# Substitutions in a minibinder against a response regulator receiver domain

The target is a response regulator receiver domain protein from Bacteriovoracales.

Target sequence: MKIKKLFFLSNNQMMITAIEALGREVGGDFFTLSNEEEAFHFIRDIVPEVILLDLSTITSDTIGKIESEFCQNIPVVQLVTKGEEGAQRVIEAPLDIANLLSNLDRICGDFNGEG

Starting binder sequence: SRKFARYLAALEGGTEEELNRAPRDVLDDILADAAEARKAGDDVSTQEVLRALQEALDIFQDALLRLKRQ

A model of the two together, with the target as the first chain:
Amino acid sequence: MKIKKLFFLSNNQMMITAIEALGREVGGDFFTLSNEEEAFHFIRDIVPEVILLDLSTITSDTIGKIESEFCQNIPVVQLVTKGEEGAQRVIEAPLDIANLLSNLDRICGDFNGEG
Amino acid sequence: SRKFARYLAALEGGTEEELNRAPRDVLDDILADAAEARKAGDDVSTQEVLRALQEALDIFQDALLRLKRQ
């Protein structure tokens, strides 16, 4: 089943613009924020199917806290710079919009059962 | 799209201000062009639109990297 609700936390305006455009094209609820403090209540309110975190622009403290609070119920995927080590679920920059959703489906499939 | 080619020509100036504004305008135009074509009965696939979005982003990312390294 394809992802319909995605949350992206980043301060990279080009990536934010790309994620928003992708959501408009596929008819998904793709939410973006740059405010790390607001992210927590926002995630609790919208309950996305996947959380995507931009490690290049978001503090490691916030990354860790989001994973600690949400990873049992929502898959958390990290967007990392090429060549850097990441967590168990990672996507390497640069952002590949054409394949993002299929890659997220594959990466997160064992979390919710592959459709 | 011809609007996409027009935006690419405008980006040859390469100013940081234009690069910060242009991505949103170009992606919005790609989406608007697709919506108009679909209303006219054209079968514009999602993959075609996503490829167009990706090509625009690649151009902007490359242009931005060149500016920051200079």
């Amino acid at each position: 089943m394809k992802i319909k609700k995605l949350f992206f936390l980043s301060n990279n305006q080009m990536m934010i613009t790309a994620i928003e455009a992708l959501g408009r094209e596929v008819g998904g609820d793709f939410f973006t924020l740059s405010n790390e403090e607001e992210a927590f209540h926002f995630i609790r309110d919208i309950v996305p199917e996947v959380i995507l975190l931009d490690l290049s622009t978001i503090t490691s403290d916030t990354i860790g806290k989001i994973e600690s609070e949400f990873c049992q119920n929502i898959p958390v995927v990290q967007l990392v710079t090429k060549g850097e080590e990441g967590a168990q679920r990672v996507i390497e920059a640069p952002l590949d919009i054409a394949n993002l959703l299929s890659n997220l489906d594959r990466i997160c499939g064992d979390f919710n059962g592959e459709g | 799209s011809r609007k996409f080619a027009r935006y690419l020509a405008a980006l040859e100036g390469g100013t940081e201000e234009e690069l910060n504004r242009a991505p949103r305008d170009v992606l919005d135009d790609i989406l608007a062009d697709a919506a108009e074509a679909r209303k006219a009965g054209d079968d514009v696939s999602t993959q075609e639109v996503l490829r167009a979005l990706q090509e625009a982003l690649d151009i902007f990312q490359d242009a931005l990297l060149r500016l920051k390294r200079q």

All structures and binding effects described here are computed predictions, not laboratory measurements.

## 1. Mutant R38Y

The binder substitution R38Y makes predicted binding far weaker. In the starting design, R38 on helix 2 forms a salt bridge with target E25. Tyrosine has no positive charge to offer this carboxylate, and the mutant cannot be placed on the target with confidence. Loss of the charge pair is a likely cause, although the new contacts are unknown. The starting design remains the baseline.

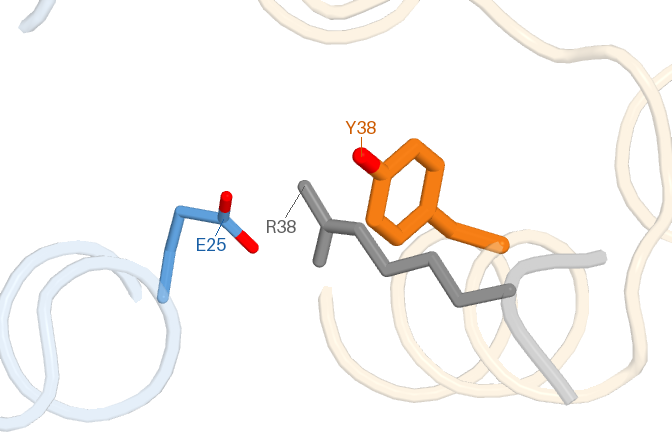
R38Y is overlaid on the starting pose near target E25, with the old side chain in gray, the new one in orange and the target residue in blue. Only one of the repeated predictions is pictured each time, with dashes for its possible hydrogen bonds; a bond that most other predictions lack is treated as absent in the text.

## 2. Mutant R24K

With R24K, computed binding goes up. The arginine on binder helix 2 packs against target T17, hydrogen bonds to it and forms a salt bridge with target E20. Lysine keeps only the packing and lies near the like charge of the target's own R24. Contacts also fade between binder Q54 and target D96, and between binder F60 and target M14. These changes do not explain the gain. R24K becomes the baseline.

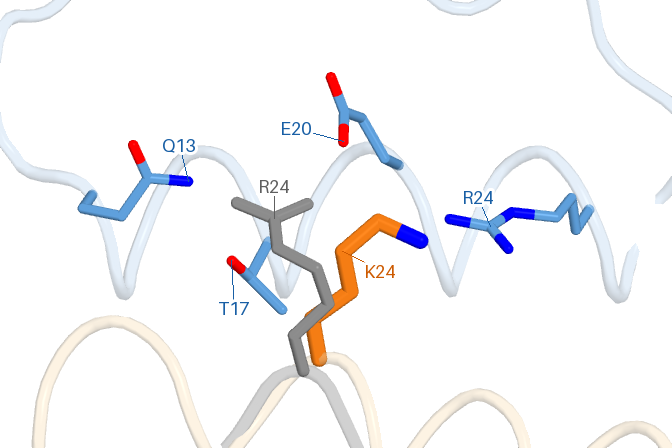
Binder R24K is shown with target Q13, T17, E20 and R24.

## 3. Mutant L57E/F60L

The pair L57E/F60L is predicted to be severely damaging. On binder helix 3, L57 rests against target A18, whereas the glutamate meets target I97. Binder F60 only grazes target M14, and leucine makes fuller contact there. Placing a carboxylate among nonpolar side chains probably carries a desolvation cost, but the two substitutions are not tested separately. Neither is kept.

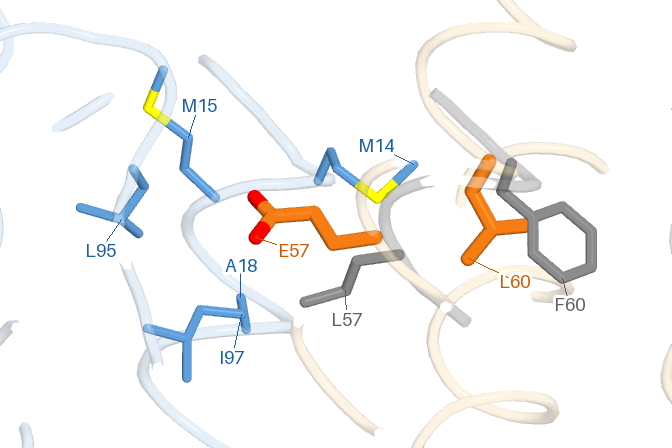
L57E/F60L is shown with target M14, M15, A18, L95 and I97.

## 4. Mutant L57Y

Predicted affinity is about the same with L57Y. Where leucine touches target A18, the larger ring also reaches target M14, M15, L95 and I97. Nearby contacts shift: binder F60 gains target M14 while binder Q61 loses it, and binder L53 loses target I97. The site appears to accept an aromatic group, but wider contact need not bring a net benefit. The baseline keeps L57.

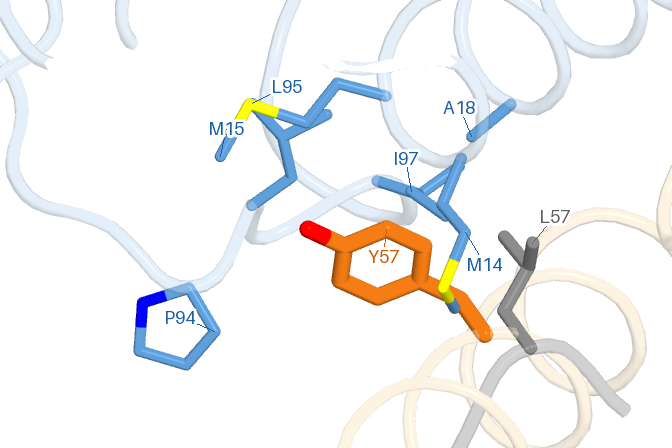
L57Y appears among target M14, M15, A18, P94, L95 and I97.

## 5. Mutant K24E/Q61M

Computed binding goes down sharply with K24E/Q61M. On binder helix 2, glutamate still lies against target T17 and removes the like-charge pairing with target R24. On helix 3, methionine touches target M14 just as glutamine does. The contacts offer no clear reason for the drop. Repulsion between binder E24 and target E20 is conceivable, but Q61M could also be responsible. Both substitutions are discarded.

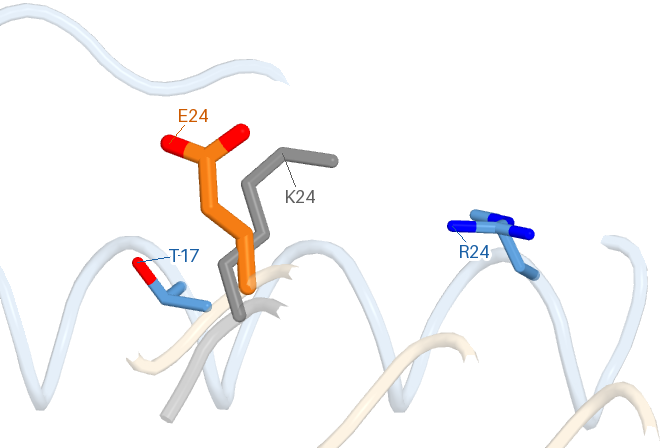
Binder K24E is drawn beside target T17 and R24.

## 6. Mutant D28E/L31Y

For D28E/L31Y, predicted affinity is much lower. In the baseline, these helix 2 residues share a patch: D28 forms a salt bridge with target R24, and L31 fits against target A21, R24 and E25. The mutant has no reliable bound arrangement from which to read contacts. Glutamate preserves the charge but adds length, while tyrosine adds bulk, so either might upset a close fit. The baseline is unchanged.

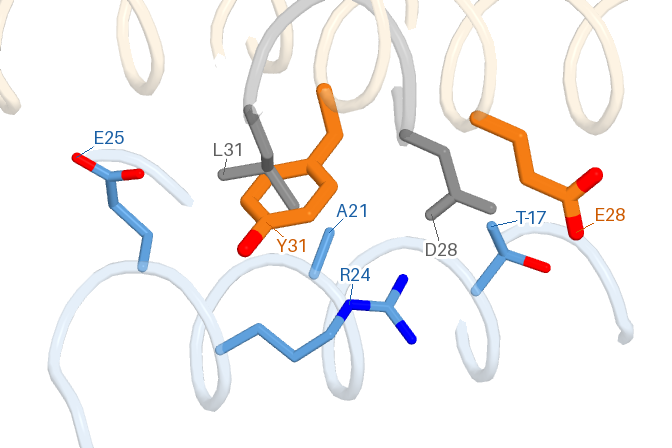
D28E/L31Y is shown with target T17, A21, R24 and E25.

## 7. Mutant L64Y

L64Y gives weaker predicted binding. This position lies toward the end of binder helix 3, where leucine and tyrosine alike only brush target M14. Elsewhere, binder Q54 picks up contact with target D96, and binder F60 with target M14, which leaves the decline unexplained. Leucine stays in the baseline.

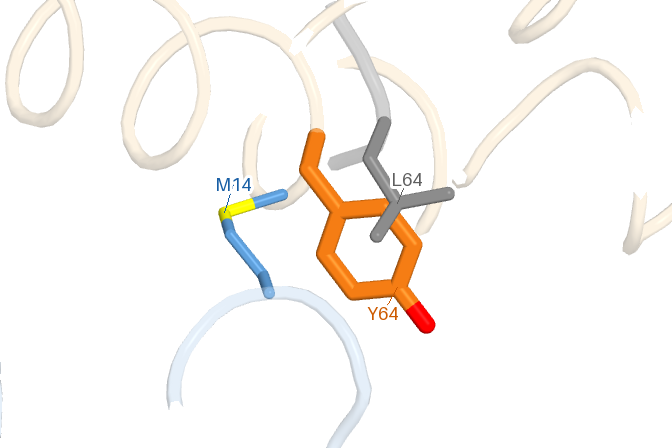
L64Y is drawn near target M14.

## 8. Mutant P23L/R66K

The combination P23L/R66K is predicted to be highly advantageous. On binder helix 2, P23 scarcely reaches target M14 and T17, whereas leucine packs against both. Binder L57 and F60 also close onto target M14, and binder Q54 regains target D96. Position 66, on helix 3, makes no lasting target contact as either arginine or lysine.

Leucine plausibly completes a hydrophobic cluster around the target methionine, and replacing proline may also relax the local backbone. P23L is thus the likelier contributor, although no mutant isolates it. Both substitutions join R24K in the baseline.

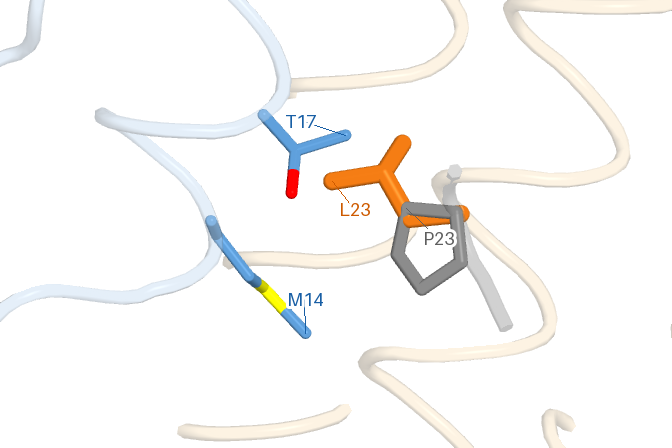
P23L is shown with target M14 and T17.

## 9. Mutant Q54H

Q54H is predicted to be tolerated, with little change in binding. From binder helix 3, glutamine hydrogen bonds to the backbone of the target loop at L95, I97 and A98, and rests on target D96. Histidine retains only the D96 contact, and binder L23 slips away from target T17. The result suggests that these hydrogen bonds are dispensable, at least when histidine fills the space. The baseline retains Q54.

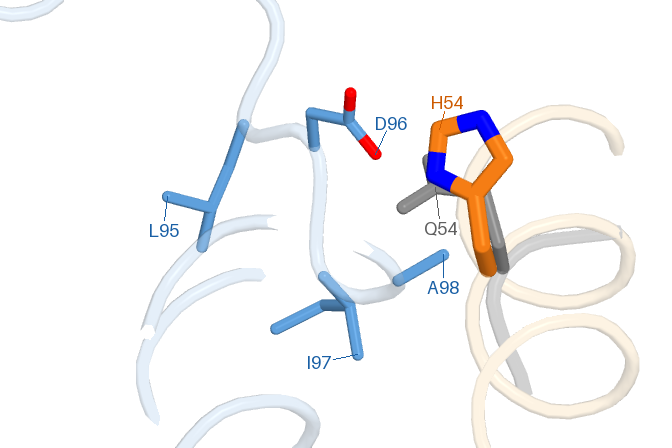
Q54H appears beside target L95, D96, I97 and A98.

## 10. Mutant K39R/R51D

Computed binding holds roughly steady with K39R/R51D. Neither lysine nor arginine at position 39 of binder helix 2 engages the target consistently. On helix 3, R51 is similarly uninvolved, while aspartate just skims target A98, against which binder Q54 now also packs. These peripheral changes seem too small to matter, and neither substitution is carried forward.

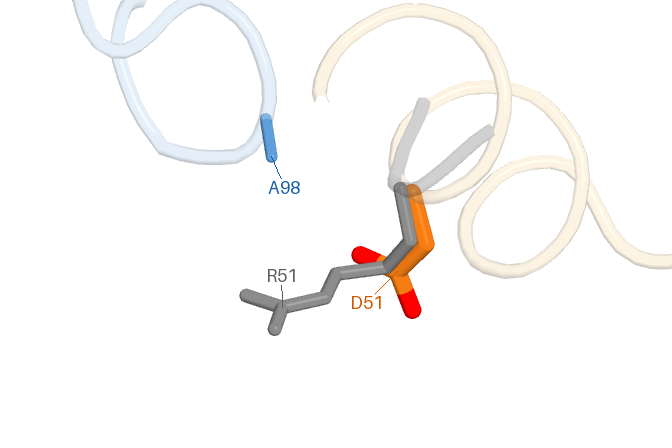
R51D from the double mutant is shown near target A98.

## 11. Mutant R51D

On its own, R51D leaves predicted affinity essentially unchanged. The aspartate again makes a glancing contact with target A98, and binder Q54 again settles against that residue, so these shifts do not require K39R. The single mutant also argues against two large, opposing effects having cancelled in the pair. The baseline keeps R51.

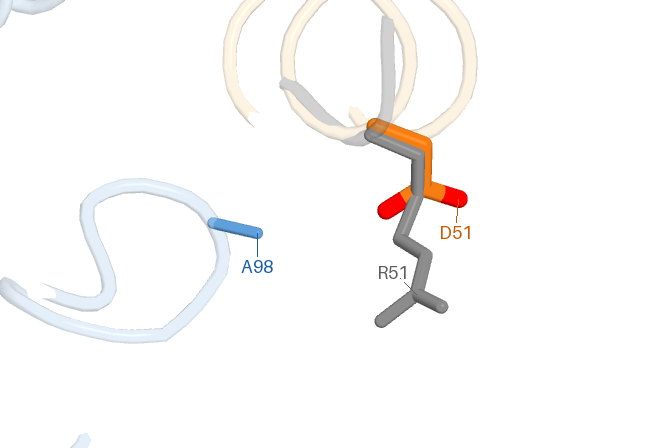
The single substitution R51D is shown near target A98.

## 12. Mutant V26A/L65E

With V26A/L65E, predicted binding is about as strong as before. Binder positions 26, on helix 2, and 65, on helix 3, lack persistent target contacts in both baseline and mutant. Trimming one side chain and charging the other presumably costs little because neither belongs to the binding surface. The pair is not adopted.

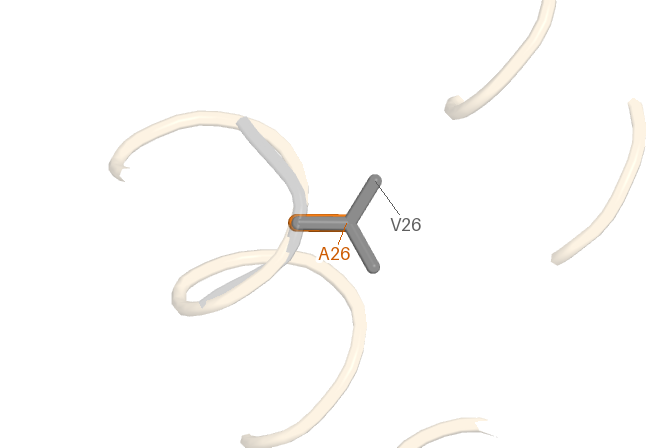
V26A is shown with no target residue close enough to draw.

## 13. Mutant D62E

D62E has no appreciable effect on computed binding. The substitution lengthens an acidic side chain on binder helix 3 by a methylene group, and neither form holds a contact with the target. With the charge preserved and no partner engaged, there is probably little to gain or lose. D62 remains.

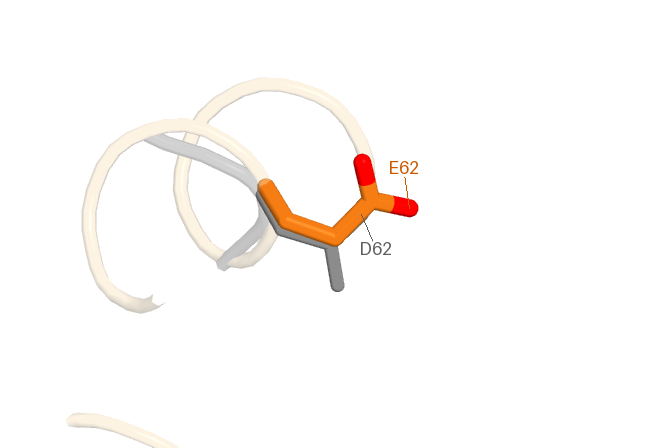
D62E is shown without any target residue in drawing range.

## 14. Mutant K39R/D43G

Predicted affinity stays near the baseline for K39R/D43G. The first substitution conserves a positive charge on binder helix 2, and the second removes a charge from a binder loop while allowing more backbone flexibility. Neither site engages the target steadily before or after, which fits the neutral result. Both are set aside.

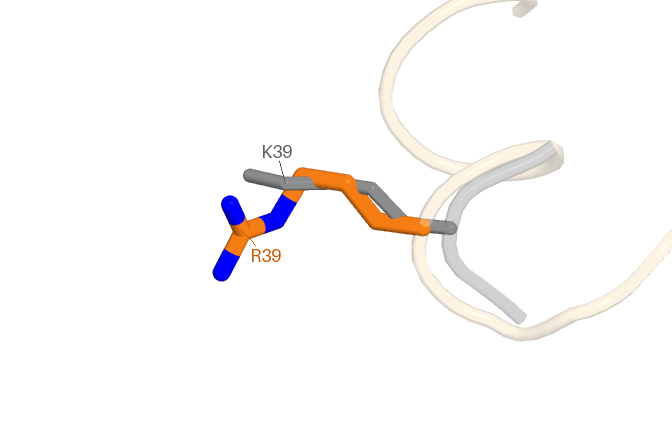
K39R appears with no target residue near enough to include.

## 15. Mutant L23F/E36R

L23F/E36R leaves computed binding about level. Phenylalanine on binder helix 2 covers target M14 and T17, as leucine does. The charge reversal at position 36, farther along that helix, neither makes nor breaks a stable target contact. The patch seems to accommodate either hydrophobic side chain, with no evident reward for the larger one. The baseline stands.

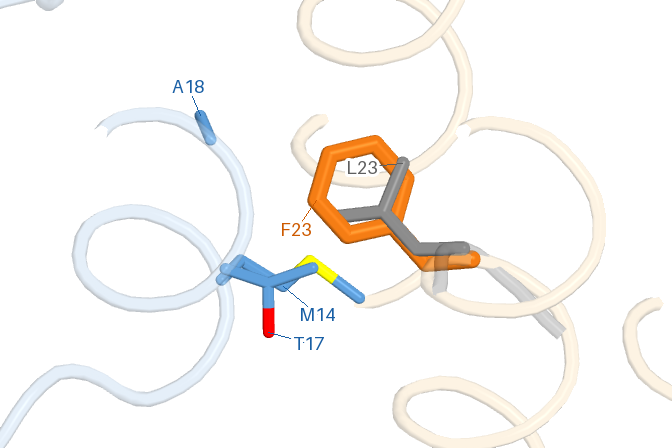
L23F from L23F/E36R is shown with target M14, T17 and A18.

## 16. Mutant K3R/L23F

The pair K3R/L23F is predicted to be tolerated, without a clear gain. Phenylalanine again preserves the contacts with target M14 and T17, and binder L19 now meets target M14 as well. Position 3, on binder helix 1, has no regular target partner in either form. A similar result with a different companion substitution supports the inference that leucine and phenylalanine are interchangeable at position 23. Neither substitution is retained.

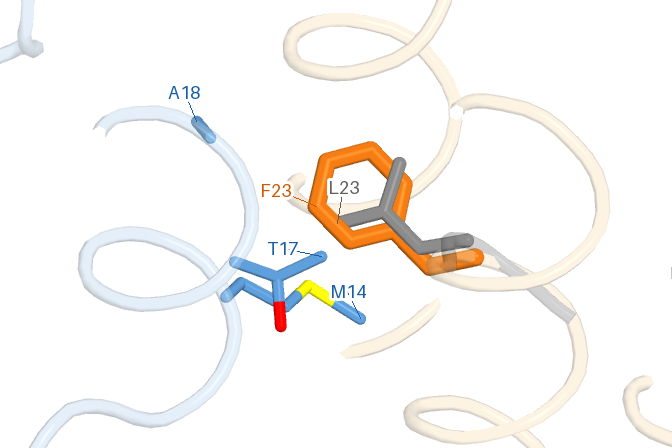
L23F from K3R/L23F is shown with target M14, T17 and A18.

## 17. Mutant A10T

Predicted binding hardly moves with A10T. Threonine adds a hydroxyl group and a branched side chain to binder helix 1 but, like alanine, finds no consistent partner on the target. Its lower helix propensity apparently matters little here. The baseline keeps A10.

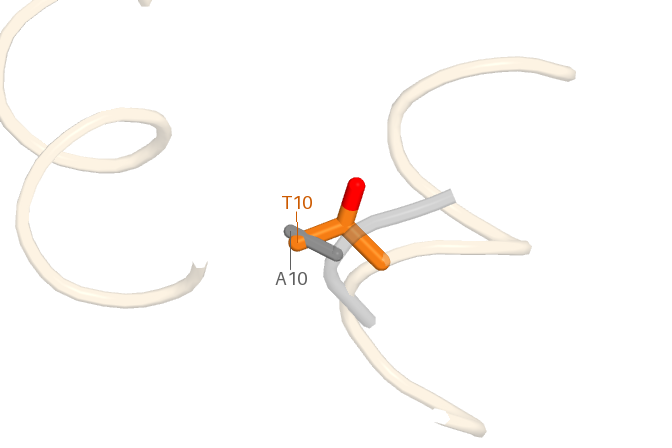
A10T is shown with the target too distant to draw.

## 18. Mutant L27W/R38N

Predicted affinity is far lower for L27W/R38N. On binder helix 2, tryptophan contacts the same target residues as leucine, namely T17, A18 and A21, while asparagine gives up the salt bridge to target E25. Binder L23, L53 and L57 also lose their packing against target T17, A21 and A18, respectively.

The bulky indole may hold its neighbours off the target helix. The missing charge pair may matter too, as R38Y suggests, so the loss cannot be assigned to one substitution. Both are dropped.

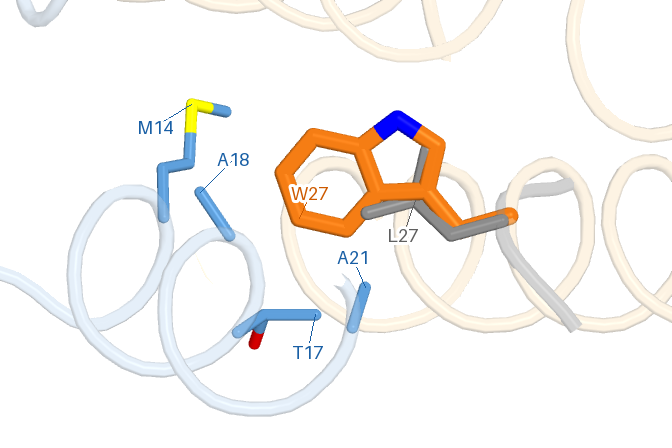
L27W is drawn with target M14, T17, A18 and A21.

## The final design

The best design is mutant 8, which carries P23L/R24K/R66K relative to the start. Its predicted binding is far stronger than that of the starting design, and its interface is modelled with confidence.

Final binder sequence: SRKFARYLAALEGGTEEELNRALKDVLDDILADAAEARKAGDDVSTQEVLRALQEALDIFQDALLKLKRQ

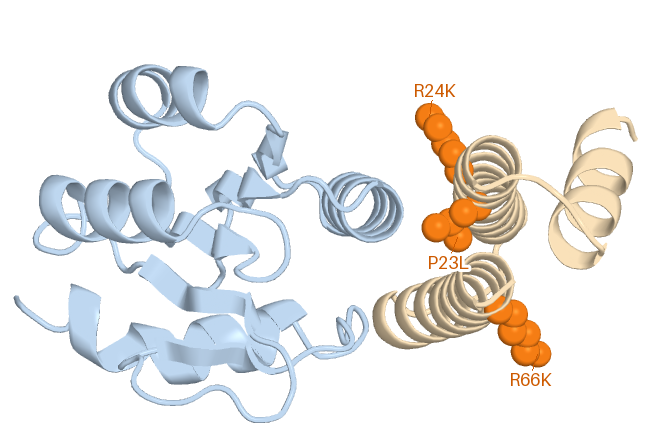
The whole complex shows the target in pale blue and the binder in pale orange, with the P23L/R24K/R66K side chains as orange spheres.

## What this target wants from a binder

The predictions favor a hydrophobic face, built from binder helices 2 and 3, against the target helix that bears M14, T17, A18 and A21. Binder L23, L57, F60, Q61 and L64 gather around target M14. Binder L27, L31 and L53 cover target A21, and binder L50 reaches target L22 and A98. Leucine or phenylalanine suits binder position 23, and leucine or tyrosine suits position 57. Leucine is the safer choice at 27, 31 and 64, since mutants with aromatic residues there have weaker predicted binding, although only L64Y is tested alone.

Beside this face, the predictions favor keeping binder R38 paired with target E25, and binder D28 with target R24. The evidence is more direct for R38. At binder position 24, lysine is preferred to arginine for reasons the contacts do not reveal, and at 54, either glutamine or histidine can face the target loop.

Substitutions away from the interface generally leave computed binding where it is. The changes to avoid are removing the positive charge at binder position 38 and, judging from double mutants, crowding the side chains around target A21 or placing glutamate at binder position 24 or 57.